# Shaping a nanobody against a DUF5675 domain-containing protein

The target, a DUF5675 domain-containing protein: MKLTVERFEYGTDYCIGRLYIDGVYFCYTLEDKVREVIGRPTVMWKVTGETAIPEGTYDLVIDYSPHFKKKLPHILDVPGFEGVRLHSGNSPKDTEGCILVGQTWSGNNFIGNSRLVFDSLFQRLSEALEPHQIQVKDSSP

The starting binder, a 114-residue nanobody: DVQLQESGGGLVQAGGSLRLSCAASGSTLSTYLTGWWRQAPGKEREFVARITPRGSIGLADSVKGRFTISIDSAENTLALQMNRLKPEDTAVYYCFANGPSSYWGQGTQVTVSS

Modelled complex:
């Protein structure tokens, strides 16, 4: 499967996007603040657990997370980031550098109905043949 | 560290225009996520407009079609052109840049009289 996160709302402590599965809209996403500075190494702008990952296309697998103590979707080979997952949660405090998914968004740093949407996404990934990919990008100009 | 300074605020009648400018020192603005937030008295800051490091522009729904954001790389300045101003646009406008920290200007007052 190919997932696409299209970021469109950039807040002081969050970033909101839309998740597409094989080009079809699925849900909202929530990430931490975008801190990336073009032309600078990750170590110069990343704040651990509080930073959105760089734009890019990454391999996506389901494997065990020692941090969350369960199987989760894992975004691989993110430059300067480790343990980047998709999981459930509602606010920037829940993300710790990961990508949260949710059904509803009302113009703030909060997404709703996250658990139900995540369980649906997890089931789709589990039933589909690997390899999976996730693309993270800005909305087009 | 990035240092930001806004200018161009003032008093204007409804339907009028203003152009805000944000001068930066210490870094090149075009490599950062930059933009404008505003805060009316007794309200939280709200998003107005931004440019991403890769050049994608976003505007709040309340200002689409009226406001334009741009960077002048030669002058290292960020601009906000505000047209068809409404009393609801009255606020202190802050320039910002996001990097390892959030960098903010001191703010410039925009007042739109009815």
């Amino acid at each position: 499967m190919k997932l696409t996160v299209e970021r469109f709302e950039y807040g002081t402590d969050y970033c909101i996007g839309r998740l597409y599965i094989d080009g079809v809209y699925f849900c909202y996403t929530l990430e931490d603040k975008v801190r990336e500075v073009i032309g600078r190494p990750t170590v110069m702008w990343k704040v651990t657990g509080e930073t959105a990952i760089p734009e890019g296309t990454y391999d996506l697998v389901i494997d065990y997370s020692p941090h969350f103590k369960k199987k989760l979707p894992h975004i691989l080979d993110v430059p300067g980031f480790e343990g980047v997952r998709l999981h459930s949660g509602n606010s920037p405090k829940d993300t710790e550098g990961c990508i949260l998914v949710g059904q509803t968004w009302s113009g703030n740093n909060f997404i709703g109905n996250s658990r139900l949407v995540f369980d649906s996404l997890f089931q789709r990934l589990s039933e589909a043949l690997e390899p999976h990919q996730i693309q993270v990008k800005d909305s087009s100009p | 560290d990035v240092q930001l300074q806004e200018s161009g605020g003032g008093l204007v009648q409804a339907g009028g225009s203003l152009r805000l400018s944000c001068a930066a020192s210490g870094s090149t603005l075009s490599t950062y996520l930059t933009g404008w937030w505003r805060q009316a008295p007794g309200k939280e800051r709200e998003f107005v407009a931004r440019i991403t490091p890769r050049g994608s522009i976003g505007l709040a729904d309340s200002v689409k079609g009226r406001f334009t954001i741009s960077i002048d790389s030669a002058e290292n300045t960020l601009a906000l052109q505000m047209n068809r101003l409404k009393p609801e646009d009255t606020a202190v406008y802050y320039c910002f840049a996001n990097g390892p920290s959030s960098y903010w200007g001191q703010g410039t007052q925009v007042t739109v009289s009815s």

The site centered on the target's strand residues Lys33 to Ile38, where charged and hydrophobic side chains mingled. Target Tyr10, Thr12, Trp45, Glu55 and Asp138 lay around them, and all three nanobody loops, CDR1, CDR2 and CDR3, reached this surface.

All structures and binding effects here were computed, and none was tested experimentally. Numbering runs sequentially along each chain, not by an antibody scheme, and residues belong to the binder unless assigned to the target.

## The loops around target Tyr10 and Ile38

The first mutant was p.Thr52Arg + p.Pro53Ile + p.Asn98Glu. In CDR2, Thr52 had touched target Tyr10 and hydrogen-bonded to target Asp138, while Pro53 rested on target Ile38. In CDR3, Asn98 had met target Lys33. There was reason to expect much weaker binding than at the start. No reliable binding arrangement emerged, perhaps because larger side chains crowded CDR2, though the three effects could not be separated.

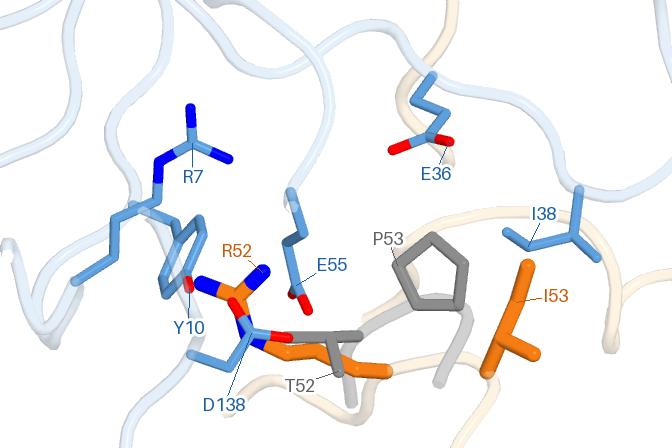
The mutations p.Thr52Arg + p.Pro53Ile near target Tyr10, Ile38 and Asp138, with old side chains gray, new ones orange and target residues blue. These views use one predicted model apiece and draw its polar contacts as dashes; the text follows the consensus of the predictions, so the two can differ.

The mutant p.Pro53Thr + p.Pro100Gly replaced two prolines: Pro53, against target Ile38, and Pro100, which lay on target Trp45 and made a backbone hydrogen bond to target Arg35. With these changes, the nanobody was predicted to bind far worse. Its placement became uncertain, possibly because the rings had supplied both nonpolar contact and loop stiffness.

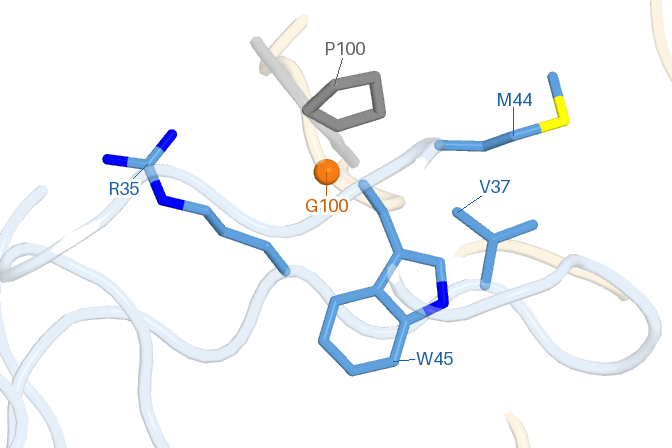
The mutation p.Pro100Gly beside target Arg35 and Trp45.

In p.Leu33Arg + p.Arg50Thr, both original residues had leaned on target Tyr10, and Leu33 of CDR1 also reached target Val34. This sequence was expected to bind much more loosely. No convincing complex formed, and disturbing two neighbors of the aromatic ring at once may have been the cause.

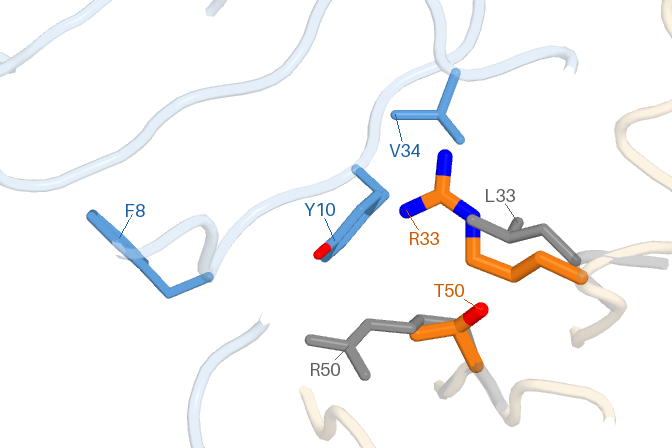
The mutations p.Leu33Arg + p.Arg50Thr with target Phe8, Tyr10 and Val34.

The CDR1 mutant p.Thr31Ser + p.Tyr32Trp + p.Leu33Gly altered Leu33 again, along with Tyr32, which touched target Val37, and Thr31, which lay against target Ile38 and shared a backbone hydrogen bond with it. Predicted binding suffered badly. The new contacts were unresolved, but glycine plausibly left a gap where leucine had been.

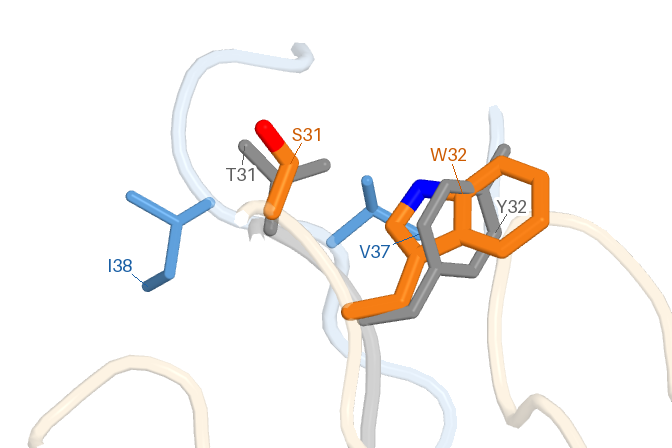
The mutations p.Thr31Ser + p.Tyr32Trp beside target Val37 and Ile38.

## CDR2 and the target's tail

The single mutation p.Ser56Lys changed a serine that had touched target Asp138 and hydrogen-bonded to the backbone of target Ser139. There were grounds to expect stronger binding, and this became the best design so far. Lys56 stayed against target Asp138 but lost the hydrogen bond, and Leu33 lost contact with target Val34. No salt bridge appeared, and the contacts did not explain the gain.

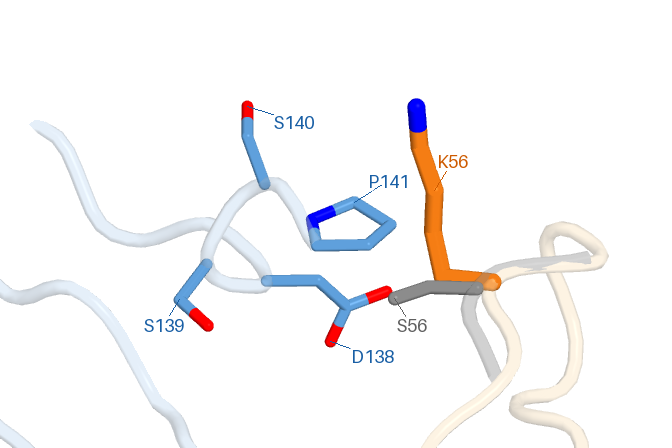
The mutation p.Ser56Lys alongside target Asp138, Ser139 and Ser140.

## CDR1 and CDR3 along target Lys33 to Ile38

Added to the Lys56 design, p.Tyr32Trp + p.Asn98Val replaced the partners of target Val37 and target Lys33, respectively. With this pair, the nanobody was predicted to bind far worse. It found no dependable position, perhaps because tryptophan was too bulky or valine suited its polar surroundings poorly.

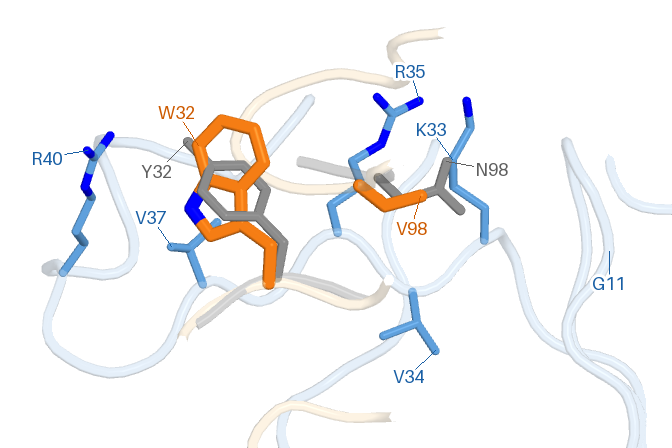
The mutations p.Tyr32Trp + p.Asn98Val near target Lys33 and Val37.

The mutant p.Tyr32Glu + p.Asn98Arg put charges at those same two contacts. The resulting sequence was modeled as binding much more loosely than the best design so far. Its contacts could not be trusted, but glutamate would be a poor partner for target Val37, and arginine might have repelled target Lys33.

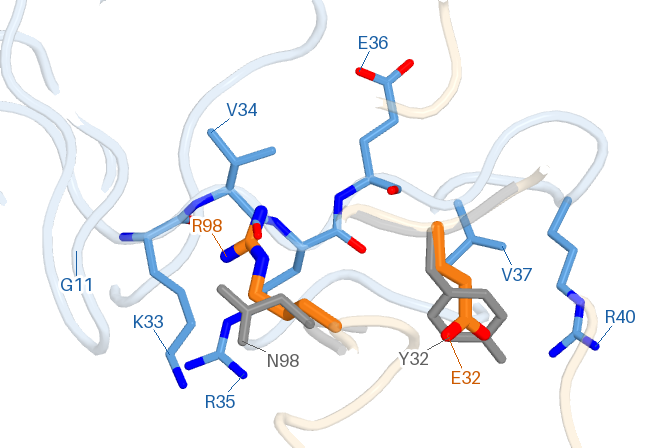
The mutations p.Tyr32Glu + p.Asn98Arg with target Lys33, Arg35 and Val37.

Next came p.Leu33Tyr + p.Ser102Thr. Leu33 had touched target Tyr10, and Ser102 in CDR3 had hydrogen-bonded to target Lys33. Predicted binding was essentially unaffected, and neither mutation was kept. Thr102 preserved the hydrogen bond. Tyr33 touched the target's Tyr10 and Val34 and hydrogen-bonded to its Glu36 and Glu55.

Elsewhere, Arg50 reached target Phe8 and Asn98 gained a hydrogen bond to target Lys33, but Thr52 left target Tyr10 and Arg54 left target Ile38. The gains and losses may have canceled.

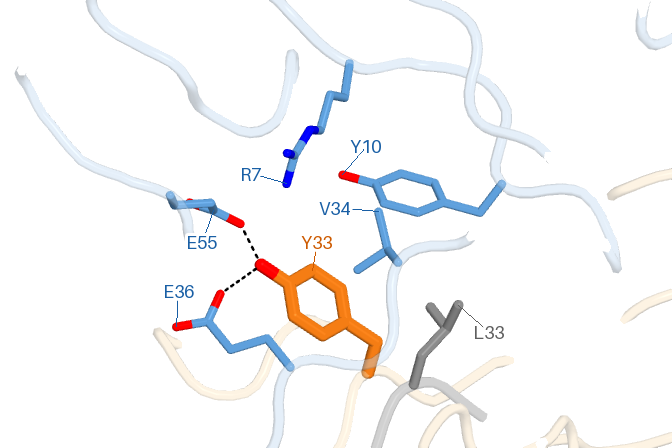
The mutation p.Leu33Tyr among target Tyr10, Val34, Glu36 and Glu55.

The mutant p.Asn98Ile + p.Ser102Gly removed both polar side chains that had met target Lys33. There was reason to expect far weaker binding. No clear complex emerged, conceivably because neither replacement could offer the lysine a side-chain hydrogen bond.

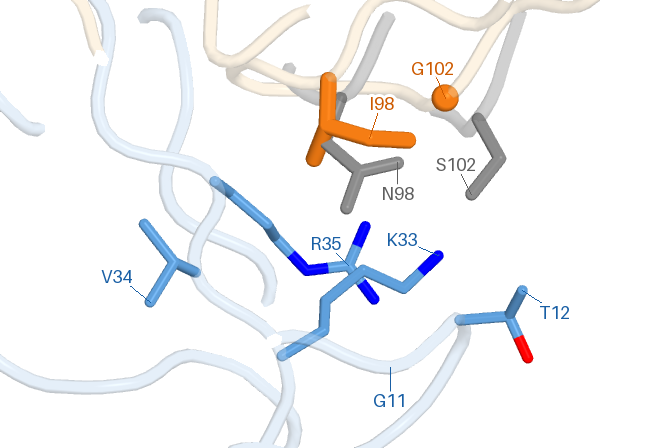
The mutations p.Asn98Ile + p.Ser102Gly near target Thr12 and Lys33.

In p.Thr31Asp + p.Gly99His, the threonine had held target Ile38, while the CDR3 glycine had only grazed the target's Arg35, Val37 and Trp45. With both changes made, the nanobody was expected to bind much worse. Its position was unsettled; histidine may have lacked room, or aspartate may have fitted poorly against the hydrophobic isoleucine.

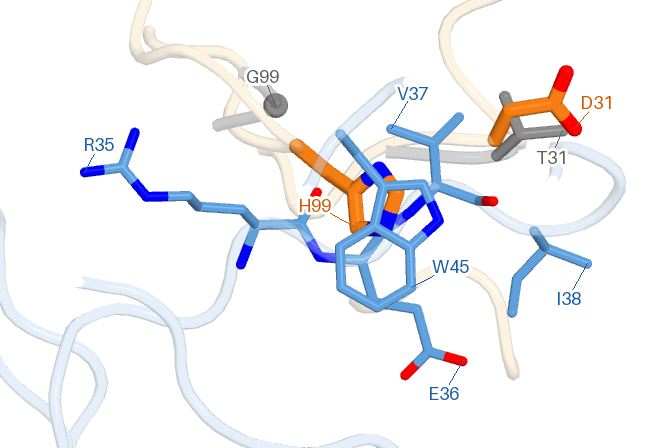
The mutations p.Thr31Asp + p.Gly99His with target Arg35, Val37, Ile38 and Trp45.

## CDR2 and CDR3 on either side of the site

The mutant p.Lys56Asp + p.Ser101Asp reversed the charge beside target Asp138 and replaced a CDR3 serine that had brushed target Arg35. This sequence was predicted to bind more tightly and became the best design so far. Asp56 touched the target's Asp138 and Ser140 and hydrogen-bonded to the latter, despite the nearby negative charges of target Glu55 and Asp138. Asp101 made no lasting contact.

In this design, Arg50 formed a salt bridge with target Asp138, which may have helped. Neither mutation could be credited alone, but position 56 apparently did not need a positive charge.

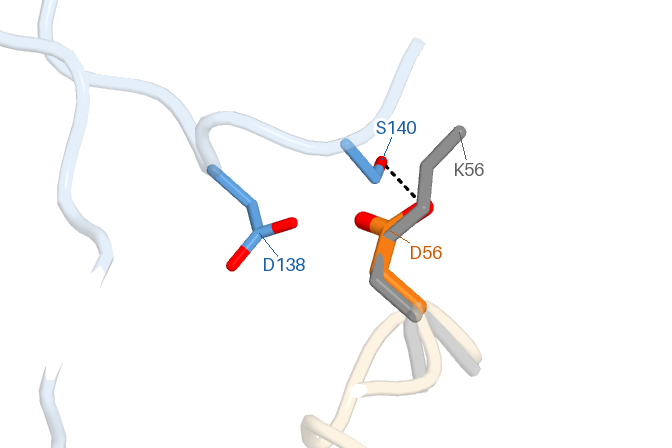
The mutation p.Lys56Asp beside target Asp138 and Ser140.

With both aspartates carried forward, p.Thr52Asn + p.Ser102Leu changed a threonine resting on target Tyr10 and the serine hydrogen-bonded to target Lys33. Computed binding suffered heavily. No trustworthy contacts emerged, although leucine's inability to replace the serine's hydrogen bond was a plausible contributor.

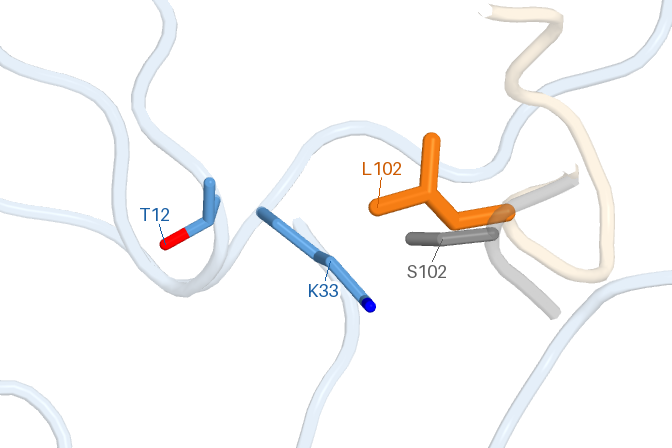
The mutation p.Ser102Leu near target Thr12 and Lys33.

In p.Arg50Glu + p.Asn98Asp + p.Gly99Tyr, Arg50 had engaged the target's Tyr10 and Asp138. Asn98 by then only skimmed target Lys33 to Glu36, and Gly99 still lay near target Trp45. The models gave reason to expect much weaker binding. They offered no firm arrangement, perhaps because Glu50 repelled target Asp138 or tyrosine overfilled the glycine's space.

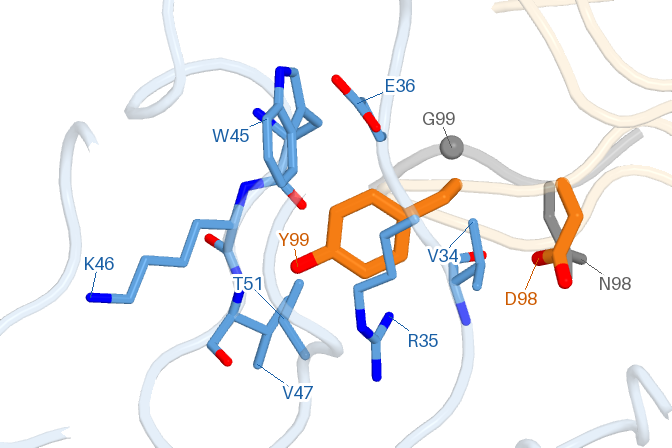
The mutations p.Asn98Asp + p.Gly99Tyr with target Val34, Arg35, Glu36 and Trp45.

## Around target Arg40, Lys33 and Asp138

The mutant p.Ser27Glu + p.Thr34Val + p.Asn98Gln combined two CDR1 changes with another at the lightly engaged Asn98. Ser27 had hydrogen-bonded to target Arg40, whereas Thr34 had no consistent target partner. With these mutations, the nanobody was predicted to bind better, and all three were kept.

Glu27 formed a salt bridge with target Arg40. Gln98 lay against target Lys33 and hydrogen-bonded to the backbone of target Val34, while the binder's own Val34 remained unengaged. Phe96 gained contact with target Thr12, and Asp56 lost its hydrogen bond to target Ser140. The new charge pair and glutamine's longer reach were likely contributors, though neither was isolated.

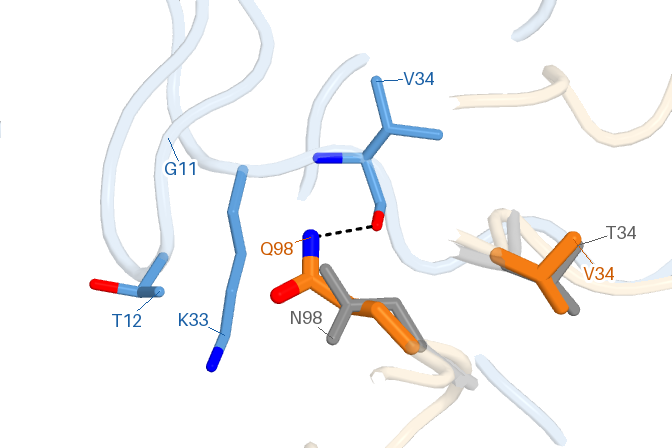
The mutations p.Thr34Val + p.Asn98Gln with target Thr12, Lys33 and Val34.

On that background, p.Arg50Asn replaced only the arginine that lay on target Tyr10 and paired with target Asp138. The sequence was expected to bind far more loosely. No reliable complex remained, probably because short, neutral asparagine could supply neither the reach nor the charge.

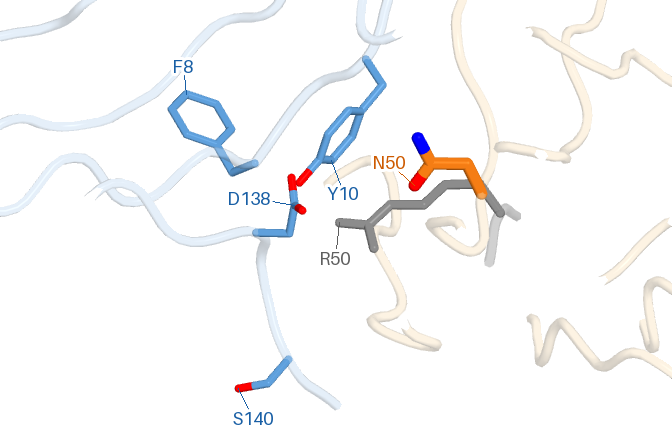
The mutation p.Arg50Asn near target Phe8, Tyr10, Asp138 and Ser140.

## The whole interface

The best design overall carried p.Ser27Glu + p.Thr34Val + p.Ser56Asp + p.Asn98Gln + p.Ser101Asp. Its interface was modeled with confidence, and it was predicted to bind far better than the starting nanobody.

Its sequence: DVQLQESGGGLVQAGGSLRLSCAASGETLSTYLVGWWRQAPGKEREFVARITPRGDIGLADSVKGRFTISIDSAENTLALQMNRLKPEDTAVYYCFAQGPDSYWGQGTQVTVSS

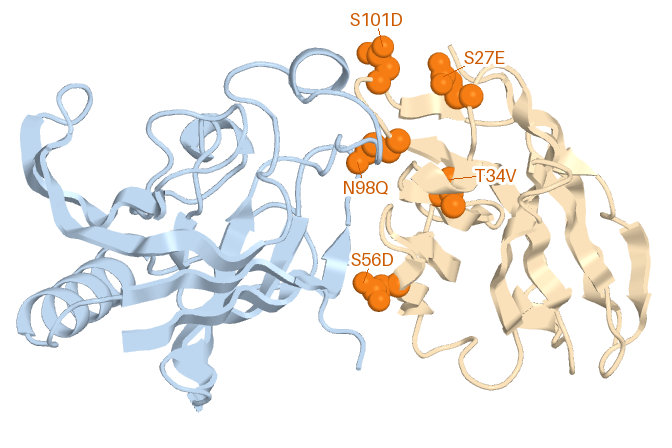
The final complex, with the target pale blue, the binder pale orange and side chains that differ from the start as orange spheres.

The predictions favored a long, positive side chain at binder position 50, spanning the target's Tyr10 and Asp138. They also favored keeping the surrounding fit: Leu33 and Thr52 on target Tyr10, Thr31 and Pro53 on target Ile38, Tyr32 on target Val37, and Pro100 on target Trp45. That evidence came from combined mutations, while Arg54, paired with target Glu36, and Trp104, on target Thr12, were never varied.

Among the polar contacts, the favored combination placed an acid at 27 opposite target Arg40 and a long, neutral amide at 98 beside target Lys33. Position 56 accepted either charge, and tyrosine at 33 was tolerated together with threonine at 102. The predictions argued most directly against giving up Arg50. More tentatively, they disfavored replacing the interface prolines or Tyr32, enlarging Gly99, putting charged or branched hydrophobic residues at 98, and removing the hydroxyl at 102.